Substitutions in a minibinder against a Bacteroidota rhodanese-related sulfurtransferase

Target, possibly one domain of the sulfurtransferase: MEIIKWLENWFSSHCNGDWEHENPLIIQSTSNPGWSIIINLSETYLQDLNIEYFLIETSETEWYGYSIKNEQFKAAGDPTKLHFLLELFKKIVEDNS

Starting minibinder, 63 residues: QEVMNMTPEEVIAEGKRLQEAFKGSNGKYAALLDLIDLDNFDASFSILFYQLQKIVAELRKQQ

Co-folded model of the target and the binder:
Amino acid sequence: MEIIKWLENWFSSHCNGDWEHENPLIIQSTSNPGWSIIINLSETYLQDLNIEYFLIETSETEWYGYSIKNEQFKAAGDPTKLHFLLELFKKIVEDNS
Amino acid sequence: QEVMNMTPEEVIAEGKRLQEAFKGSNGKYAALLDLIDLDNFDASFSILFYQLQKIVAELRKQQ
Repeated sequence: MEIIKWLENWFSSHCNGDWEHENPLIIQSTSNPGWSIIINLSETYLQDLNIEYFLIETSETEWYGYSIKNEQFKAAGDPTKLHFLLELFKKIVEDNS
Repeated sequence: QEVMNMTPEEVIAEGKRLQEAFKGSNGKYAALLDLIDLDNFDASFSILFYQLQKIVAELRKQQ
């Protein structure tokens, strides 16, 4: 619950009648199975941030990865990683504020 | 050709081919490959390059 409220607040704080039309926030389940997250960072404090991809695979069912390139946070993970990946995004935002 | 014997340029090119070949498929290595910006890849970072090699090797097994 707390992380979803945080994400709502982050997104709403960037809405200005224009930004939200060009900067969708996408969370999808995938047929892998797993999760895919794409958060656009244009016109945010993070727009110039670059983070090389980081991948962890401890088993066939325990894995995730993320990167920040080209003004996008992209992440993927196994079916149990949605909350974790959103907390990871929050940590990145907080560490670069 | 085994992936460990490929040059960085060959691995990157194979990665791009695999991104297209597995477009719309399901599997963790296809998803992980989609995180990697192959147009701007710096193979001098050895851990990143090793991870790309592993992903490429795993996807080649699926063809």

The site lay mostly on the target's β-strands and their adjoining loops. It offered hydrophobic surface at Y53, L55 and W63, acidic side chains at E52, E57 and E60, and lysines at K69 and K74. The binder faced it with helices 2 and 3 and nearby loops. All structures and outcomes here are computational estimates, not measurements. Each design was made from, and compared with, the best one so far, called the baseline.

Design 1. F41I replaced a binder loop phenylalanine that rested against target Y53. The bottom line on F41I was poorer predicted binding, and F41 stayed. The variant could not be placed on the target with confidence, so its contacts were unknown. A branched aliphatic side chain may have been a poor substitute for one aromatic ring meeting another.

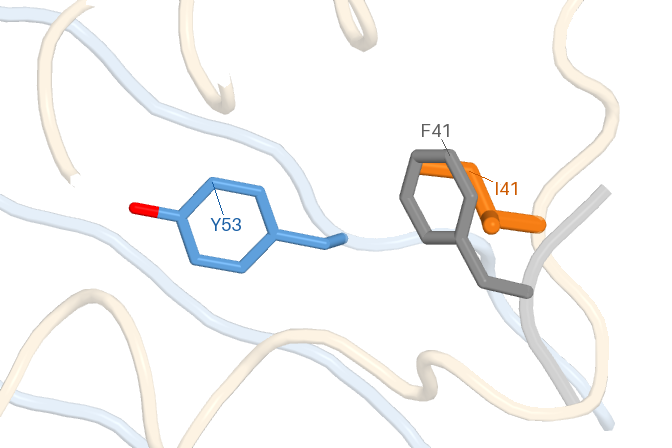
F41I beside target Y53, with the old side chain in gray, the new one in orange and the target in blue. Each close-up shows one of several predicted models, with close polar atoms joined by dashes; the text counts only contacts that most of the models share.

Design 2. N26D put a negative charge on a binder loop residue that touched target S31. Variant N26D behaved as an improved binder in the predictions and became the baseline. D26 touched target T30 and S31 and hydrogen-bonded to both the backbone and side chain of S31, while binder K28, L35 and D37 also gained contacts. A carboxylate is a strong hydrogen-bond acceptor and probably anchored this loop better than the amide had.

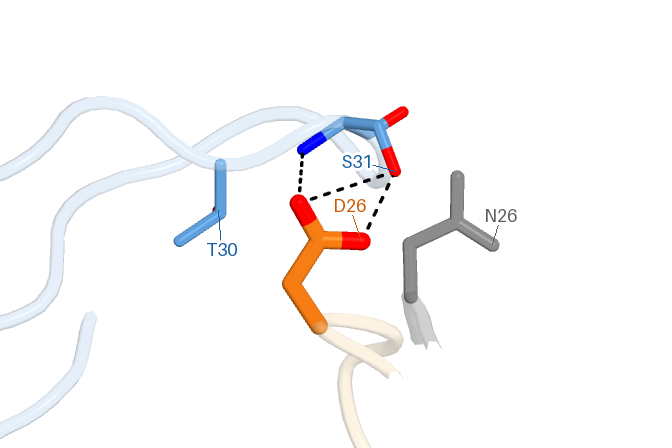
N26D near target T30 and S31, with the old binder laid onto the new pose.

Design 3. Y29K changed a tyrosine in binder helix 2 that hydrogen-bonded to target E57. Introduced into the binder, Y29K gave a severely compromised predicted affinity and was dropped. No reliable bound arrangement emerged. Although lysine complements glutamate in charge, its flexible chain may not have reproduced the way the rigid ring positioned a hydrogen-bond donor.

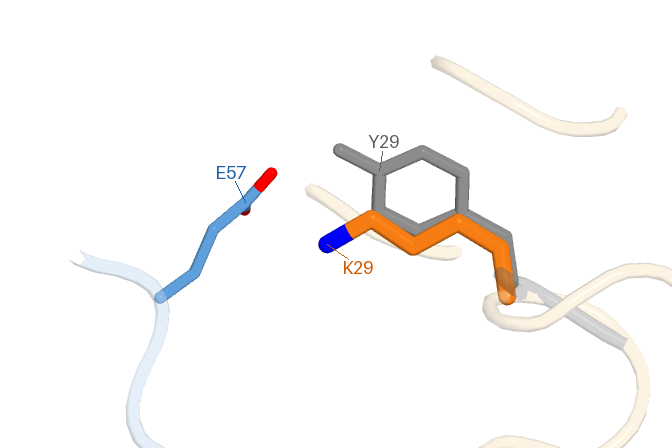
Y29K near target E57, with the variant laid onto the earlier design's pose.

Design 4. L48I altered a leucine in binder helix 3 that lay against target E52 and Y53 and hydrogen-bonded to Y53 through its own backbone. The verdict on L48I was much poorer predicted binding, so the baseline stood. The binder's placement was uncertain. Isoleucine branches next to the backbone, which may have crowded that close approach to the target.

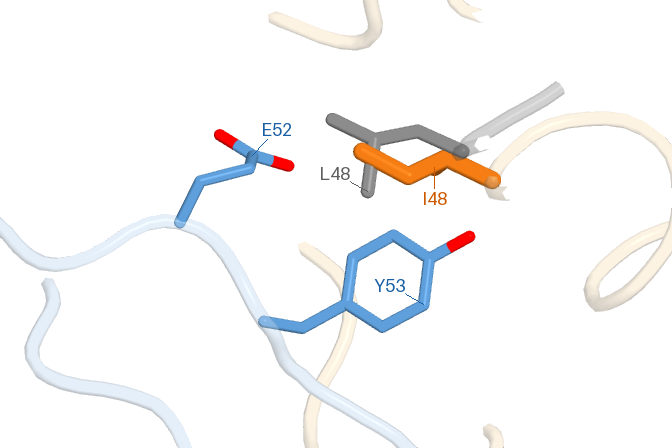
L48I with target E52 and Y53.

Design 5. D37G removed a binder loop side chain that touched target K69. Variant D37G was modelled as a badly compromised binder and was set aside. There was no dependable complex to inspect, but glycine could have loosened the loop, besides removing a negative charge near the target's lysine.

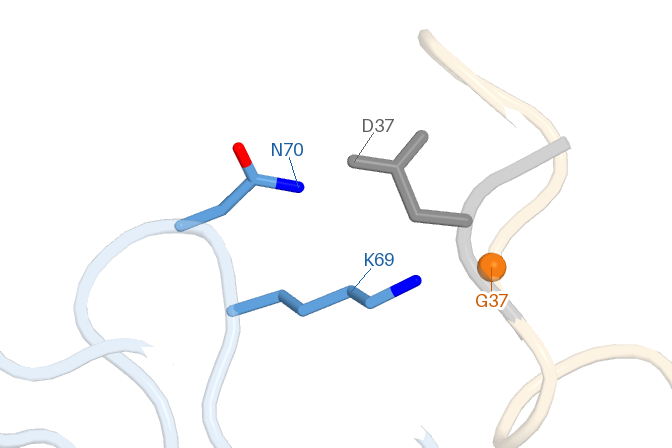
D37G beside target K69 and N70.

Design 6. Q51M replaced a glutamine in binder helix 3 that contacted target Y53 and L55 and hydrogen-bonded to the L55 backbone. Once in the binder, Q51M gave a far lower computed affinity, and Q51 was retained. The bound geometry was unresolved. Methionine has a similar length but no amide, so loss of the hydrogen bond was a likely cause.

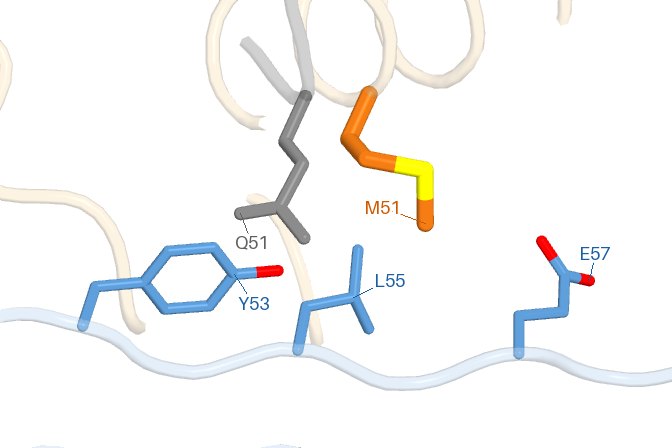
Q51M with target Y53, L55 and E57.

Design 7. L48F put an aromatic ring where the binder's leucine met target E52 and Y53. For L48F, the bottom line was poorer predicted binding, and it was not kept. This variant also lacked a trustworthy placement. The ring may have been too broad for the space, even with a target tyrosine nearby.

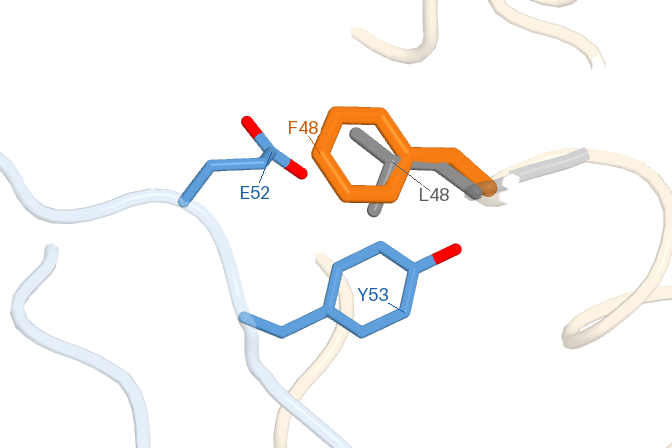
L48F next to target E52 and Y53.

Design 8. L48K exchanged the same binder leucine, against target E52 and Y53, for a long, positively charged residue. Variant L48K behaved as a greatly improved binder in the calculations and joined N26D in the baseline. K48 preserved the leucine's contacts, adding a salt bridge to target E52 and a hydrogen bond to the backbone of target Y53. Its unbranched chain apparently fitted where isoleucine and phenylalanine had not, while delivering an amine to polar partners.

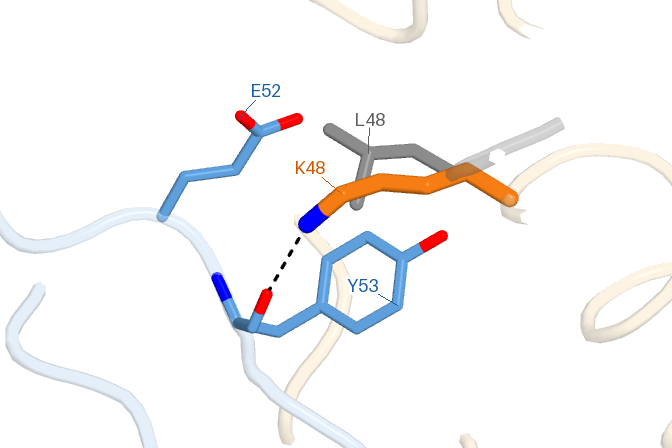
L48K alongside target E52 and Y53.

Design 9. G15A added a methyl group in binder helix 1, at a position with no persistent target contact. Introduced into the binder, G15A left predicted affinity roughly conserved, and the baseline kept G15. A15 did not engage the target either. Alanine usually favors a helix more than glycine does, but no clear benefit appeared here.

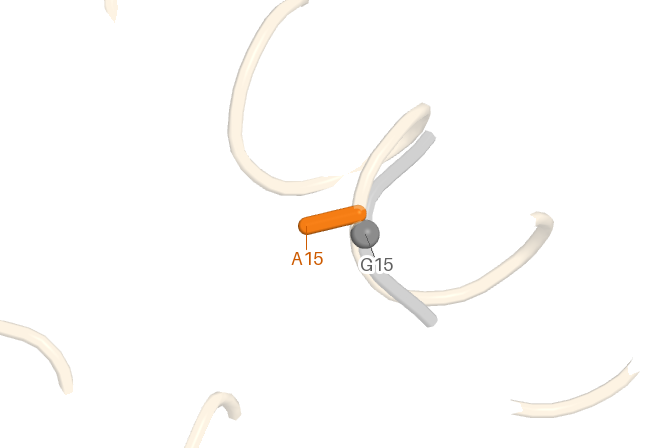
G15A, with no target residue close enough to be drawn.

Design 10. L35Q made a leucine in binder helix 2 polar. That leucine sat against target G65, Y66 and K74, its backbone hydrogen-bonded to target S67. The result for L35Q was much poorer predicted binding, and L35 stayed. No bound position could be assigned confidently. A glycine in a strand can leave a shallow hollow, and an amide buried over target G65 would probably shed water without finding replacement partners.

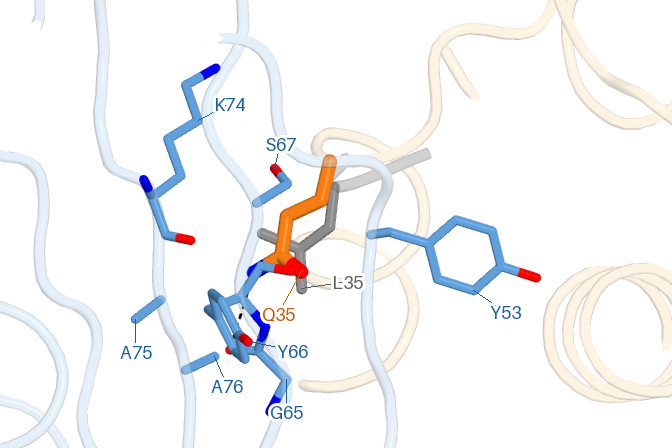
L35Q among target Y53, G65, Y66, S67, K74, A75 and A76.

Design 11. D26H replaced the binder aspartate that touched target T30 and hydrogen-bonded to target S31. Variant D26H was predicted to be a compromised binder, so D26 remained. H26 still touched T30 but lost the bonds to S31, while the backbone of binder I36 gained one to target K69. Together with the asparagine comparison, this suggested that S31 was best served by a compact carboxylate.

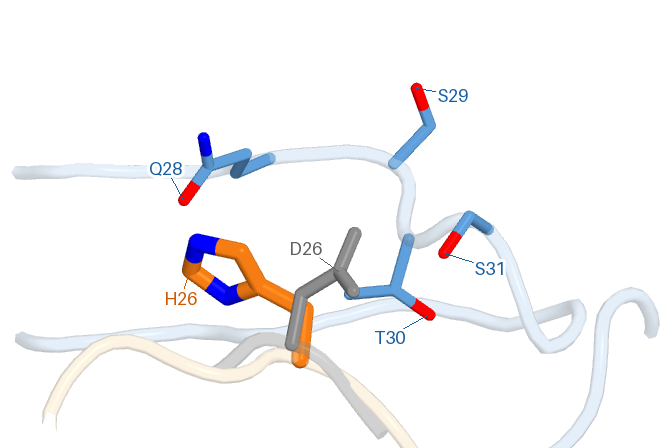
D26H near target Q28, S29, T30 and S31.

Design 12. F45N swapped a binder loop phenylalanine, which had no lasting contact with the target, for a small polar residue. In the binder, F45N gave an improved computed affinity and was carried forward with N26D/L48K. N45 made no lasting contact either, so the interface did not explain the gain. An effect on the loop's shape was one possibility.

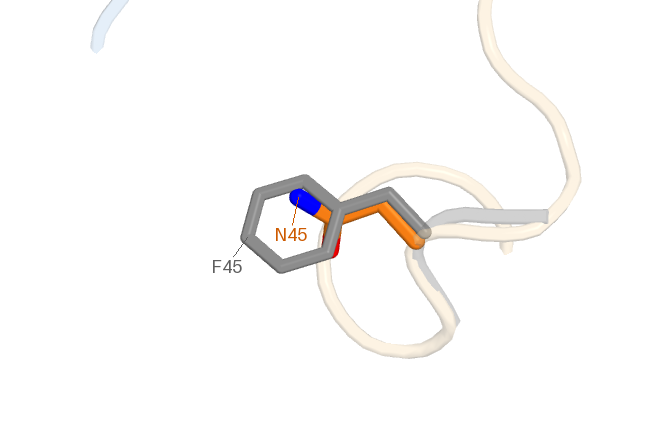
F45N, with no target residue near enough to show.

Design 13. L35I moved the branch point of the binder leucine that covered target G65, Y66 and K74. The bottom line on L35I was much poorer predicted binding, and it was discarded. I35 kept those contacts and its backbone bond to target S67, and also pressed against target L55, S67 and A75. Binder I36 and D37 gained contacts with target K69, but binder K28 lost its bond to the target E60 backbone. The contacts did not readily explain so large a drop. Isoleucine's shape may have strained the helix or shifted its seating.

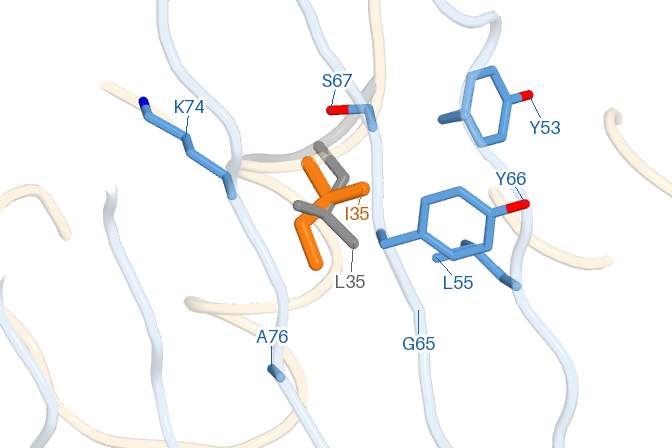
L35I among target Y53, L55, G65, Y66, S67, K74 and A76.

Design 14. K28P changed a lysine in binder helix 2 that lay against target N32 and W63, formed a salt bridge with target E57 and hydrogen-bonded to the target E60 backbone. Variant K28P behaved as a severely compromised binder in the predictions and was not retained. Its placement was unreliable. Proline has neither lysine's reach nor its charge, and may also have constrained the start of the helix.

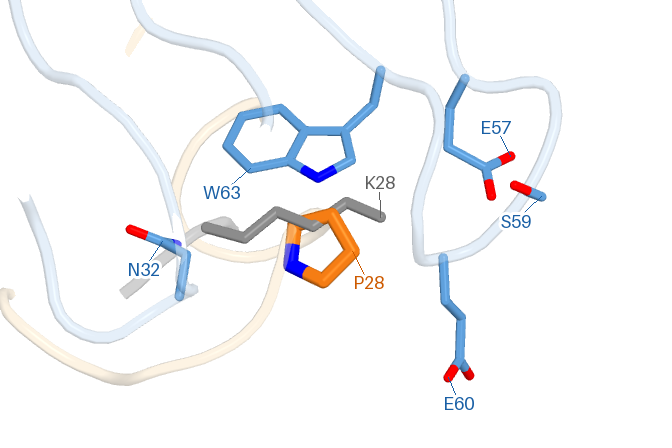
K28P with target N32, E57, S59, E60 and W63.

Design 15. K28Q put a neutral, helix-compatible residue in place of that binder lysine, which engaged target N32, E57, E60 and W63. Introduced into the binder, K28Q gave a much lower predicted affinity, and K28 stayed. Q28 still touched N32 and W63 but lacked the salt bridge and the bond to E60. Backbone hydrogen bonds from binder D34, L35 and K48 to the target also disappeared. With glutamine and proline both faring so badly, the charged tip appeared to matter for seating the wider interface.

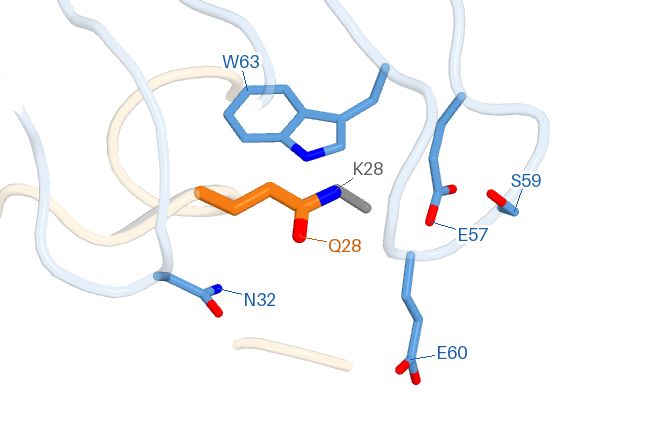
K28Q with target N32, E57, S59, E60 and W63.

Design 16. K54G removed a lysine in binder helix 3 that formed a salt bridge with target E57. The verdict on K54G was poorer predicted binding, leaving the baseline unchanged. G54 had no consistent target contact. The lost charge pair probably contributed, although glycine may also have destabilized the helix.

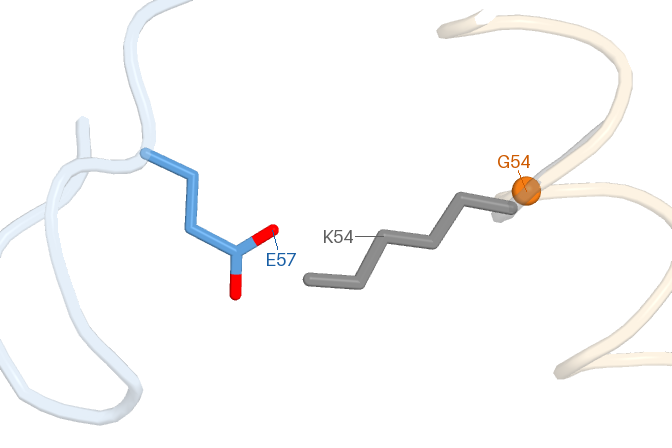
K54G opposite target E57.

Design 17. F41Y added a hydroxyl to the binder ring that rested on target Y53. Variant F41Y was modelled as an improved binder and entered the baseline alongside N26D/F45N/L48K. Y41 kept the packing and added a hydrogen bond to Y53, although binder K48 lost its salt bridge to target E52. Unlike isoleucine, tyrosine preserved the aromatic contact, and its new polar link plausibly supplied the gain.

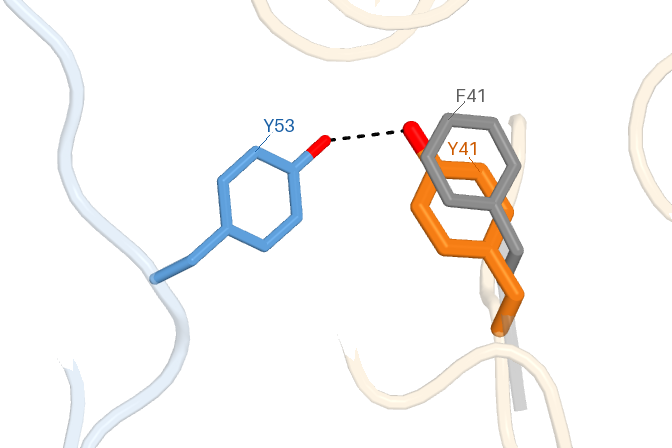
F41Y beside target Y53.

Design 18. Q51M was made in this newer baseline, where the binder glutamine touched target L55 and hydrogen-bonded to its backbone. In this setting, Q51M gave a severely compromised computed affinity and was again dropped. M51 only grazed target L55 and E57, although the salt bridge between binder K48 and target E52 returned. Large losses in both backgrounds pointed to the amide's hydrogen bond as important.

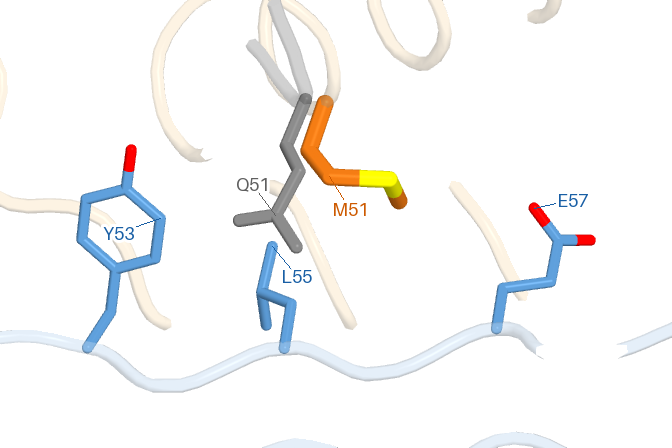
Q51M near target Y53, L55 and E57.

Design 19. K48L restored the starting leucine where the binder lysine lay against target E52 and Y53 and bonded to Y53 through both backbone and side chain. The bottom line on K48L was poorer predicted binding, so K48 remained. L48 kept the packing and its own backbone bond but lost the side-chain bond. Elsewhere, binder L35 gained contact with target A75, and binder D34 lost its backbone bond to target K69. Since this baseline already lacked the E52 salt bridge, lysine's advantage probably came partly from bonding to the Y53 backbone.

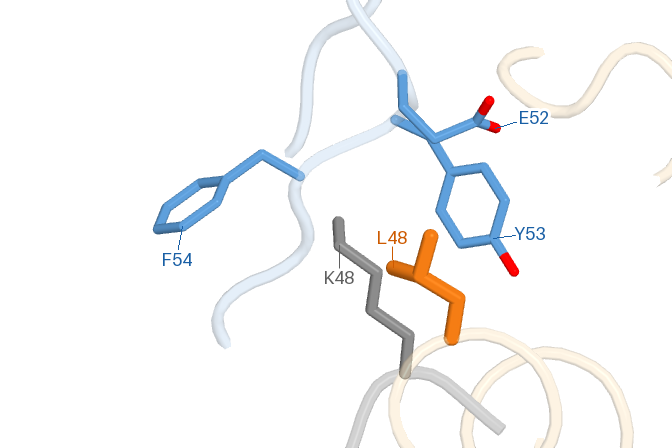
K48L with target E52, Y53 and F54.

The best design overall was N26D/F41Y/F45N/L48K, with a confidently modelled interface and far better predicted binding than the start: QEVMNMTPEEVIAEGKRLQEAFKGSDGKYAALLDLIDLDNYDASNSIKFYQLQKIVAELRKQQ

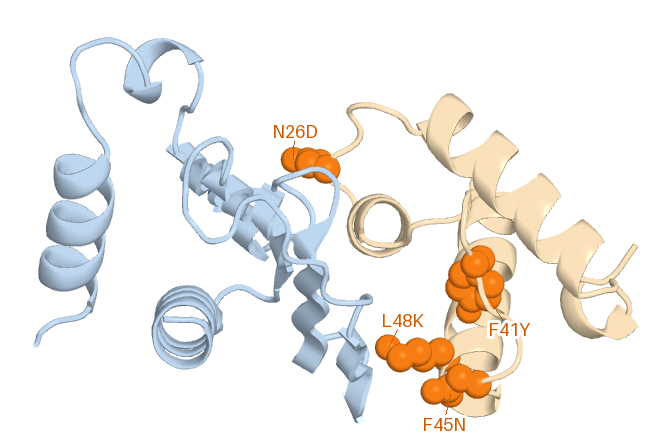
The whole final complex, with the target in pale blue, the binder in pale orange and the side chains that differ from the start as orange spheres.

The predictions favored a binder that met the target's acidic residues with well-placed amines and a hydroxyl. Binder K28, Y29 and K54 converged on target E57, while binder K48 lay beside target E52 and reached the Y53 backbone. They also favored specific hydrogen-bond partners: aspartate at binder position 26 for target S31, glutamine at 51 for the target L55 backbone, and tyrosine at 41 for target Y53. Leucine was the preferred residue among those tried at binder position 35, over target G65 and Y66. Binder L32 and I36 added hydrophobic contact and binder D34 paired with target K74, though none of these was varied. Away from direct contact, asparagine was preferred to phenylalanine at binder position 45.

The predictions argued against removing the binder's charges at 26, 28 or 54, and against isoleucine at 35, 41 or 48, phenylalanine at 48, glutamine at 35, methionine at 51 and glycine at 37. Neither an opposite charge, as in Y29K, nor additional contacts, as in L35I, was enough to improve predicted binding. The favored interface substitutions kept the existing packing and added a polar group within reach of a partner.